Fitting a nanobody to a charged helical surface

A binder for this Cro/CI family transcriptional regulator from Burkholderiales faced a problem of mixed chemistry. The site put arginines beside a glutamate, next to small residues and a few hydrophobic ones on helices and loops. Burying a charged or polar group costs it its water, so each needs a suitable partner in return.

The target sequence, possibly one domain of the protein, was: MEKLLAYLNSLQKAPRQRFVERCNTSEAYLRKAISKGQRLGESLCIKVDRESGGAVRCEDLRPDVDWAYLRDAPLPQAMQEVAHG

The starting nanobody, numbered sequentially along its chain, was: QVQLVESGGGLAKPGGSLRLSCVATGTISTIVDMGWYRQAPGKDRELVAEISIGGNIYYADSVKGRFTISRDDAKNAVYLQMSDLKSEDTAVYYCNIIRPRDVGGLRLAEEYWGQGTRVTVSS

Computed backbone of the complex, before any changes:
């Protein structure tokens, strides 16, 4: 959570607002969660990791989740047909 | 050291097209946000378009349907295809990127700006 606070504070106001909107959350929610030590949902962790370019990792936010297993697991067969950026 | 090189500006007639390009050089790091701002004489700089690493795109209302932003992460480049140009599009256009930089064990957002490329739309 310290890394999330540092990243949020490093953004200027306008880019910060766009960042939290892209994560489908709010600055107020994130700062409350940081202040109270509340866990973020897994979907939000992924959005924060992706939209920060890995500056804040899923492992930083939810160390209780086995992210390494998910990263190493093969894609389900149905998903391999549509994987692209 | 990161430098932004903008190109593609110039003179266009109303209804014409231009394509702006911006290439980030000097480092191989993840770029989270890429975008274009513009500033007309006597006005504040405004966000024109932005595209995030996650593929989210923003356009100012004044350019929706006429401008298209895209990025090429292999080249660290962002493009703005401008179509149906109007005199009100006349401005200096600035490339902007945000990337994380390692500072004391933390990864902090850092903004970079190009020097600007002039677009003039006149009959």
């Amino acid at each position: 959570m310290e890394k999330l606070l540092a990243y949020l504070n490093s953004l200027q106001k306008a880019p910060r607002q766009r960042f939290v909107e892209r994560c489908n959350t709010s600055e107020a929610y994130l700062r409350k969660a940081i202040s109270k030590g509340q866990r973020l949902g897994e979907s939000l962790c992924i959005k924060v990791d992706r939209e920060s370019g890995g500056a804040v990792r899923c492992e930083d936010l939810r160390p209780d989740v086995d992210w390494a297993y998910l990263r190493d697991a093969p894609l389900p067969q149905a998903m391999q047909e549509v994987a692209h950026g | 050291q990161v430098q932004l090189v903008e190109s593609g500006g110039g003179l266009a007639k109303p209804g014409g097209s231009l394509r702006l390009s911006c290439v980030a050089t000097g480092t191989i790091s993840t770029i989270v946000d890429m975008g274009w701002y513009r500033q007309a004489p006597g006005k504040d700089r405004e966000l024109v378009a932005e595209i995030s690493i996650g593929g989210n795109i923003y356009y100012a209302d004044s350019v929706k349907g006429r401008f298209t932003i895209s990025r090429d992460d292999a080249k660290n480049a962002v493009y703005l295809q401008m179509s149906d140009l109007k005199s009100e599009d006349t401005a200096v256009y600035y490339c902007n990127i945000i990337r994380p930089r390692d500072v004391g064990g933390l990864r902090l957002a850092e903004e970079y700006w190009g020097q600007g490329t002039r677009v003039t739309v006149s009959s």

All structures and outcomes here came from computational prediction, and none was measured in a laboratory. Each candidate was made from the best design so far, called the reference, and compared with it. Edits always name binder residues.

At the start, binder D33 and E50 formed salt bridges with target R22, and E50 also paired with target R18. CDR2 hydrogen-bonded to target E51, while CDR3 lay along the target's first helix.

The first candidate carried V32→T in CDR1, and predicted affinity increased. Threonine rested against target S52 as valine had, while binder D33 no longer sat close to the like charge of target E51. Relief of that repulsion may have helped, although binder L106 lost contact with target A6. This candidate became the reference.

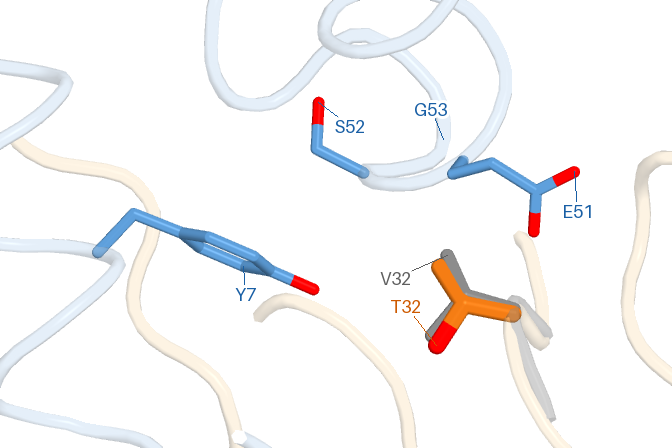
V32→T is shown near target Y7, E51, S52 and G53, with the old side chain gray, the new one orange and target residues blue. Each close-up shows one of several predicted models, with close polar atoms joined by dashes; only those that persist from model to model count as bonds in the text.

Combining T32→N, Y58→F, L108→I and E111→D made predicted binding much weaker. No reliable pose emerged, so the loss could not be traced to one edit. Binder T32 and L108 had both leaned on the target, whereas Y58 and E111 had made little or no contact.

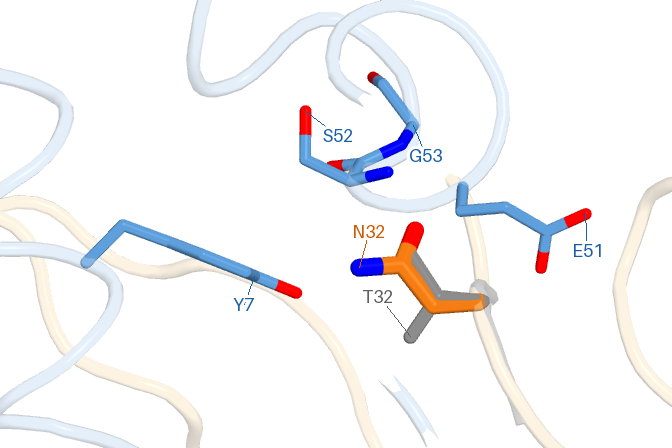
T32→N is overlaid on the earlier pose, beside target Y7, E51, S52 and G53.

With N56→G in CDR2, predicted affinity was essentially unchanged. Glycine gave up the asparagine's contact with target R22 and its hydrogen bond to target E51, and the binder's G54 backbone also let go of E51. These interactions apparently added little on balance. The reference stayed.

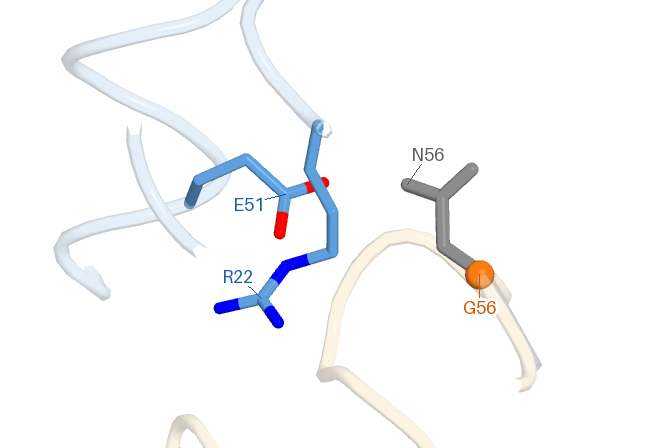
N56→G is shown with target R22 and E51.

The CDR3 edits P100→N and E111→Q were predicted to boost binding. Proline had rested on target A55, whereas asparagine hydrogen-bonded to the backbone of target S52 and G53. Binder residue 111 still only grazed target Q12 and P15, and binder G54 lost its backbone bond to target E51. Satisfying exposed backbone groups was a plausible source of the gain, but removing the glutamate's charge could also have mattered. Both edits were kept.

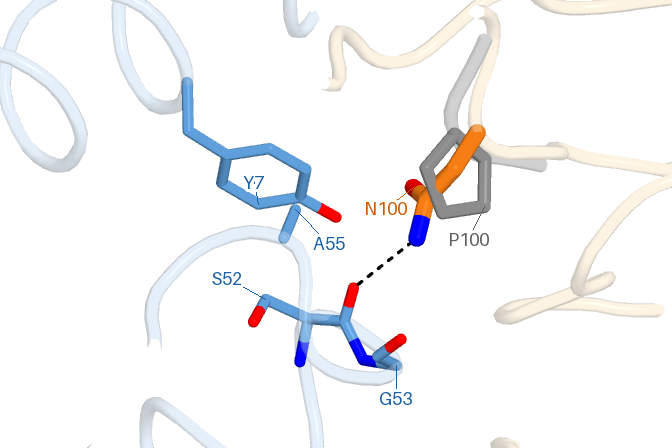
P100→N is shown with target Y7, S52, G53 and A55.

Predicted affinity fell steeply with D33→L, N100→L, L108→S and A109→I. The nanobody adopted a different pose, with its new leucines and isoleucine gathered around target I46 and S108 bonding to the backbone of target R71. The salt bridge from binder D33 and the hydrogen bonds from N100 were gone, and the new hydrophobic contacts evidently did not compensate.

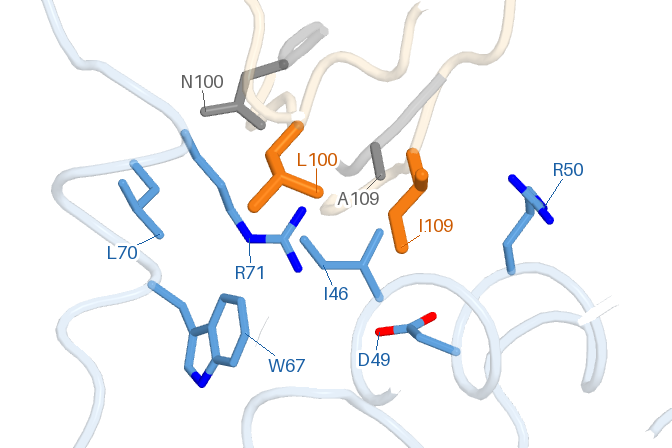
N100→L and A109→I are shown with the old binder overlaid on the new pose, near target I46, D49, R50, W67, L70 and R71.

A candidate with S52→A, G54→A, I98→L and L108→Y had weaker predicted binding. In CDR2, alanine at 52 could not keep the serine's hydrogen bond to target E51. In CDR3, leucine at 98 retained target P15 but lost L11, and the tyrosine covered the same target residues as L108 had. Binder Y37 and N56 also lost hydrogen bonds, and these losses together probably outweighed new packing by binder A54 and L106.

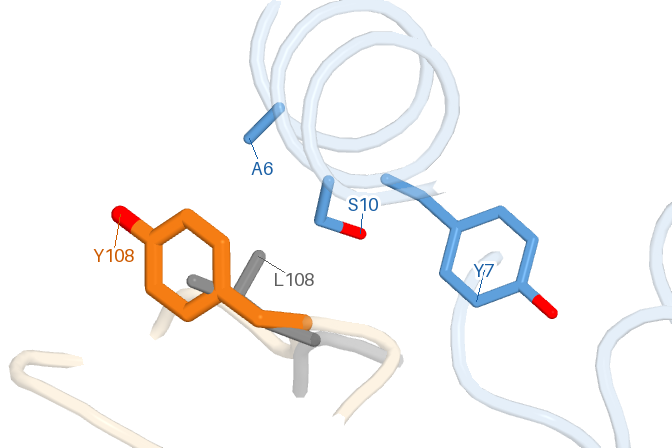
L108→Y is shown with target A6, Y7 and S10.

The set N56→I, Y58→L, D102→R and R107→T increased predicted affinity. In CDR2, I56 lay against target R22 without the former bond to E51, and L58 reached target R18, where tyrosine had made no lasting contact. Arginine has a hydrocarbon stem that such side chains can cover, which may explain the gain. In CDR3, T107 kept the contact with target A55, residue 102 remained unengaged, and L106 regained target A6. No edit was isolated, and all four passed into the new reference.

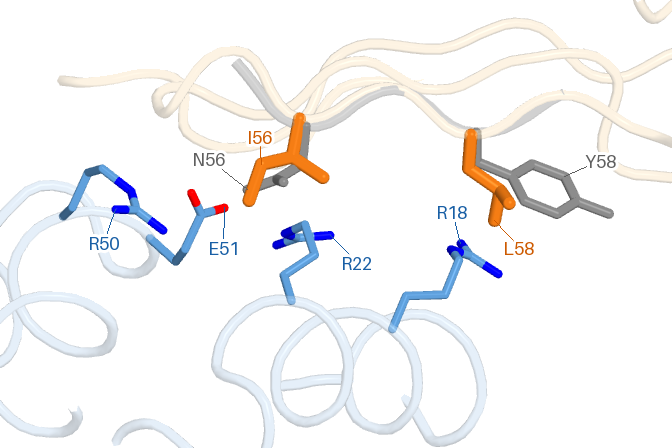
N56→I and Y58→L are shown with target R18, R22, R50 and E51.

Together, E50→D, I56→Q, T107→V and A109→F were predicted to diminish binding greatly, and they left no dependable pose. The shorter aspartate may have failed to bridge target R18 and R22. Phenylalanine may also have been too large for the place where binder A109 nestled against target Y7, S10 and L11.

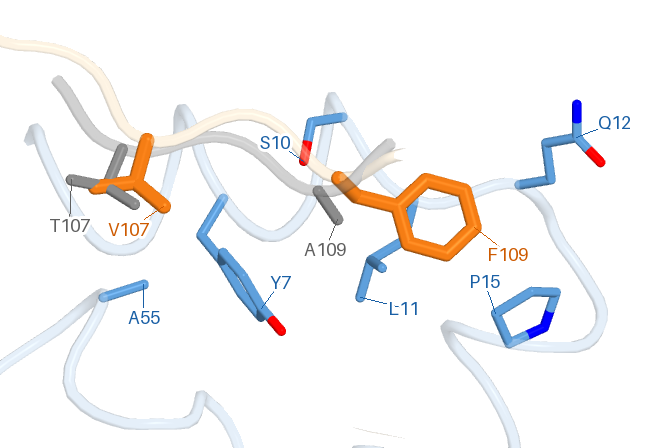
A109→F and T107→V are shown with target Y7, S10, L11, Q12, P15 and A55.

Predicted binding was also far weaker with T32→W, N100→D, G105→S and L108→I. The complex could not be placed with confidence, so any explanation was tentative. Tryptophan added considerable bulk beside target S52, and aspartate, unlike binder N100, could not donate a side-chain hydrogen bond to a backbone carbonyl.

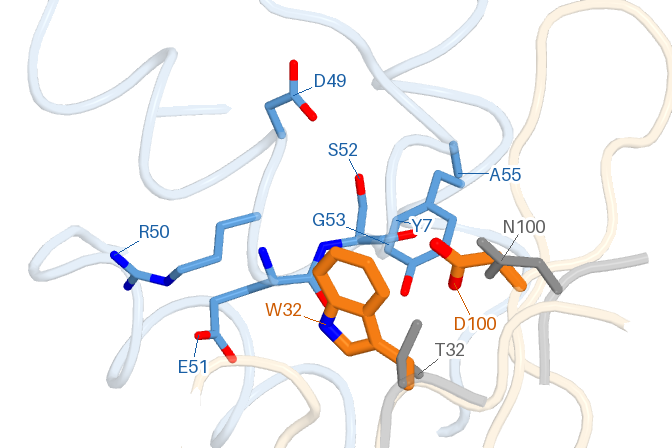
T32→W and N100→D are overlaid on the earlier pose, near target Y7, the stretch from D49 to G53, and A55.

The pair S52→T and L108→F decreased predicted affinity. Threonine preserved the serine's contacts with target R22 and E51, and phenylalanine sat on target A6 and S10 as leucine had. The contacts did not explain the decline.

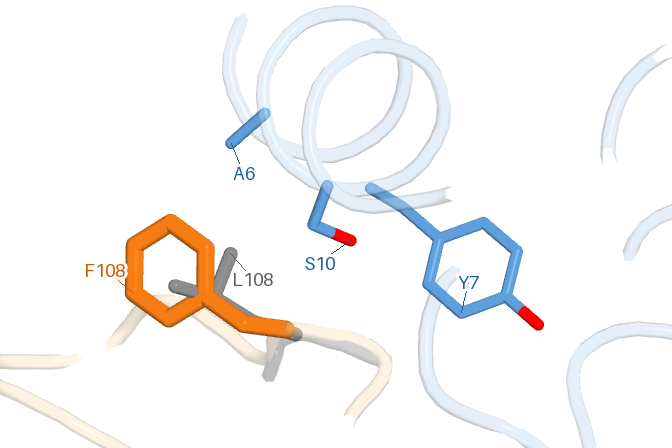
L108→F is shown with target A6, Y7 and S10.

On its own, T32→N weakened predicted binding. Asparagine replaced packing on target S52 with hydrogen bonds to its backbone and to target Y7, but binder D33 again lay near target E51. That like-charge approach had disappeared with V32→T, suggesting that residue 32 mattered partly through the placement of its neighbor. Added hydrogen bonds did not guarantee a gain.

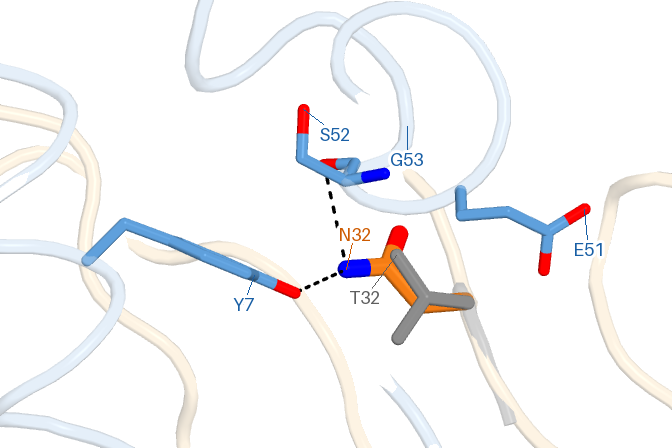
T32→N is shown with target Y7, E51, S52 and G53.

The single edit S52→R caused a large decrease in predicted affinity. The binder's serine had fitted against target R22 while bonding to E51, but arginine only brushed target G54, A55 and R57 in a shifted pose. Binder T30, T32 and Y37 lost their contacts too. A long, charged side chain apparently did not fit the serine's place.

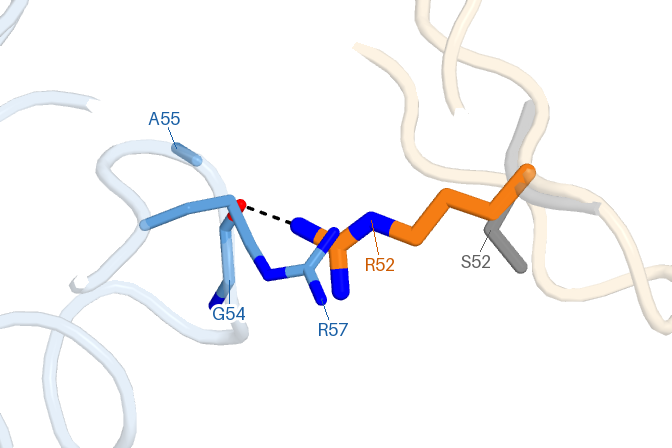
S52→R is shown with the old binder overlaid on the new pose, near target G54, A55 and R57.

The edits T32→F, I53→L, L106→F and L108→I were predicted to diminish binding sharply. Binder residues 32 and 53 came away from target S52 and E51, and the salt bridge from D33 to target R22 broke. F106 kept the leucine's partners, while I108 lost target A6. Binder Q111 gained contacts along target S10 to Q12, which seemingly could not offset the loosening of CDR1 and CDR2.

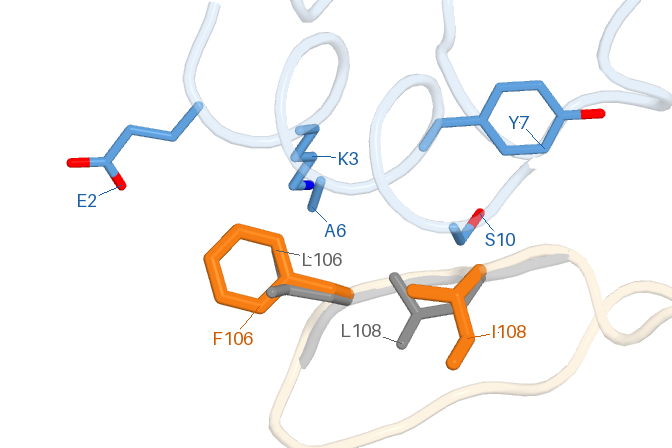
L106→F and L108→I are shown with target E2, K3, A6, Y7 and S10.

With S52→K, L58→V, I98→H and N100→E, predicted binding was much weaker and no convincing pose remained. Lysine may have met the same difficulty as arginine at binder position 52. The other edits, however, also altered residues that had touched target R18, L11, P15 and the loop backbone.

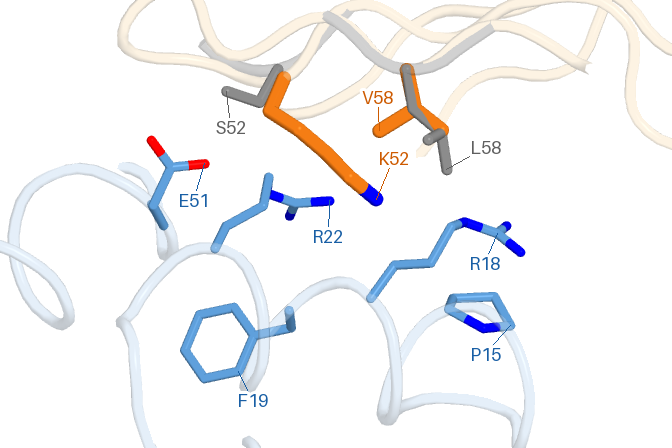
S52→K and L58→V are overlaid on the earlier pose, near target P15, R18, F19, R22 and E51.

Predicted affinity dropped sharply with S52→E alone, which gave no trustworthy pose. Glutamate might have paired with target R22, but it would also have approached target E51. Since either charge was heavily penalized, this position probably needed a small, neutral side chain.

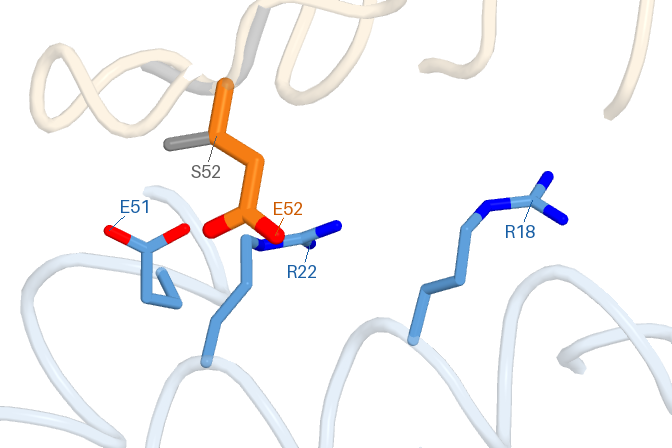
S52→E is overlaid on the earlier pose, beside target R18, R22 and E51.

A candidate bearing T32→E, D33→Y, I56→M and L108→I showed far weaker predicted binding. Tyrosine hydrogen-bonded to target E51 and lay on R22, but could not replace the aspartate's salt bridge. Binder M56 and S52 lost contact with target R22, E32 barely reached the target, and Y37 lost its bond to target R18. I108 kept the leucine's partners and Q111 gained some, so the damage probably centered on the target's arginines.

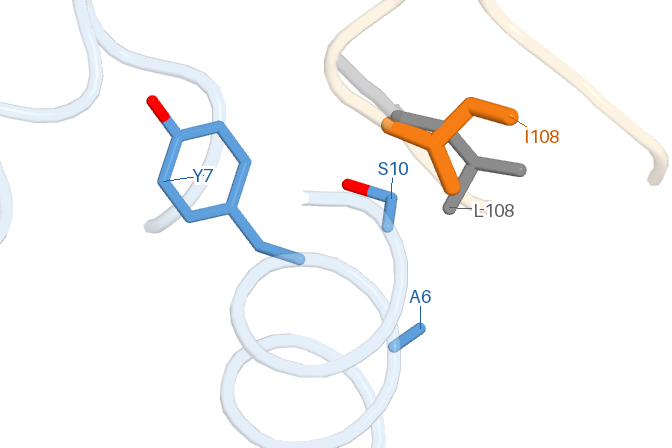
L108→I is shown with target A6, Y7 and S10.

E50→Y with I98→R greatly decreased predicted affinity, leaving the pose unresolved. The first edit removed the binder's acidic partner for target R18 and R22. The second put a positive charge where isoleucine had covered target L11 and P15. Either could have been responsible.

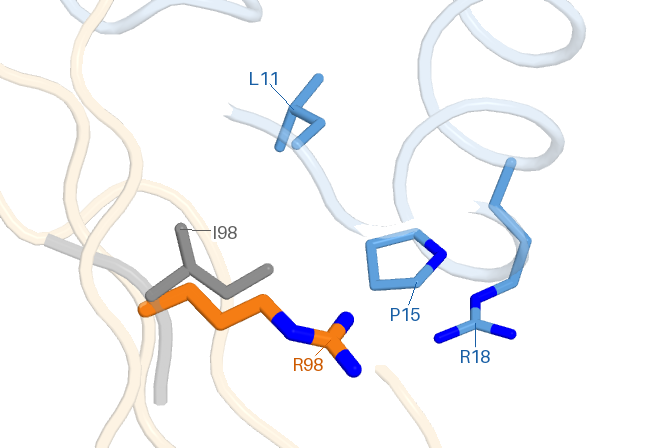
I98→R is overlaid on the earlier pose, beside target L11, P15 and R18.

The combination T30→Y, S52→R, I98→W and T107→L was predicted to diminish binding severely, again without a credible pose. Every edit enlarged a binder residue that touched the target. S52→R had been very costly alone, so little could be learned about the others.

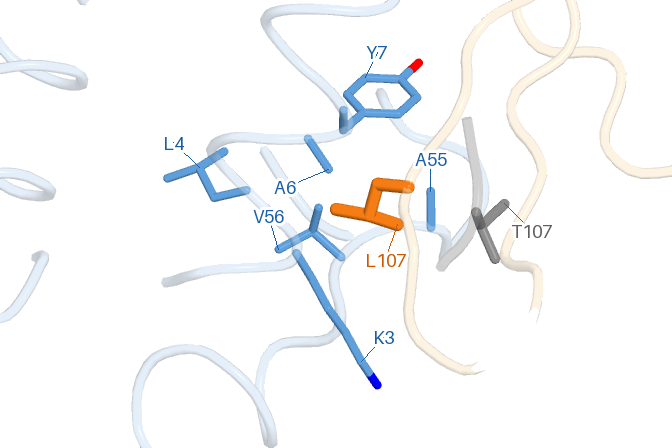
T107→L is overlaid on the earlier pose, near target K3, L4, A6, Y7, A55 and V56.

With T30→R, T32→P, I56→V and Q111→G, predicted binding was weaker. The new binder residues at 30, 32 and 56 kept their contacts with target G53, S52 and R22, respectively, and proline also touched G53. Binder I53 came off target E51, and glycine lost the glutamine's faint contacts. These modest changes did not clearly identify a cause.

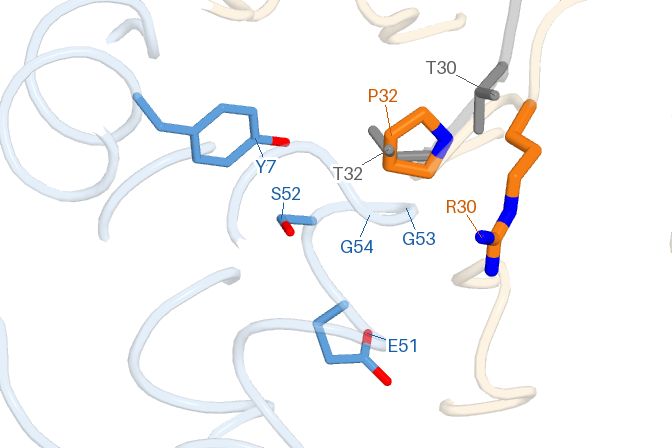
T32→P and T30→R are shown with target Y7, E51, S52, G53 and G54.

The best design overall therefore carried V32→T, N56→I, Y58→L, P100→N, D102→R, R107→T and E111→Q. Its predicted binding was much stronger than that of the starting nanobody, and its interface was modelled with confidence.

Its sequence was: QVQLVESGGGLAKPGGSLRLSCVATGTISTITDMGWYRQAPGKDRELVAEISIGGIILYADSVKGRFTISRDDAKNAVYLQMSDLKSEDTAVYYCNIIRNRRVGGLTLAEQYWGQGTRVTVSS

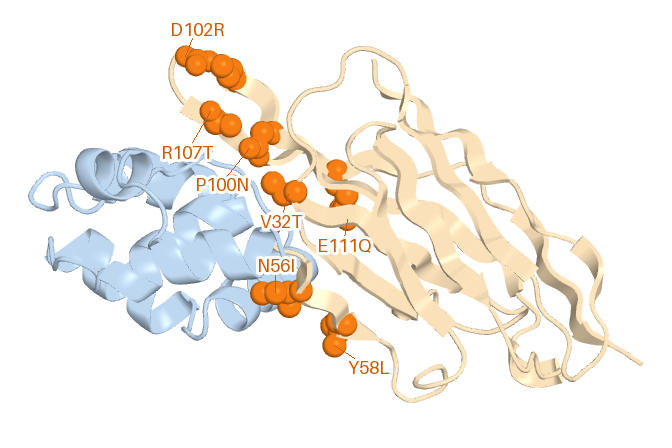
The whole final complex is shown with the target pale blue, the binder pale orange and side chains that differ from the start as orange spheres.

The predictions favored a binder that met the target's arginines with both charge and packing: acidic D33 and E50 for salt bridges, framework Y37 for a hydrogen bond, and aliphatic L47, I56 and L58 alongside. Binder position 52 did best with serine, small and able to bond to target E51. Near target S52 and G53, the favored binder residues were threonine at 32 and asparagine at 100. Binder I98, L106, L108 and the small A109 covered the target's first helix and the segment following it.

The clearest things to avoid were a long, charged side chain at binder position 52 and asparagine at 32. Candidates that replaced D33, E50, I98, L108 or A109, or put an aromatic ring at 32, also had weaker predicted binding, although those edits always came with others and their individual costs remained uncertain.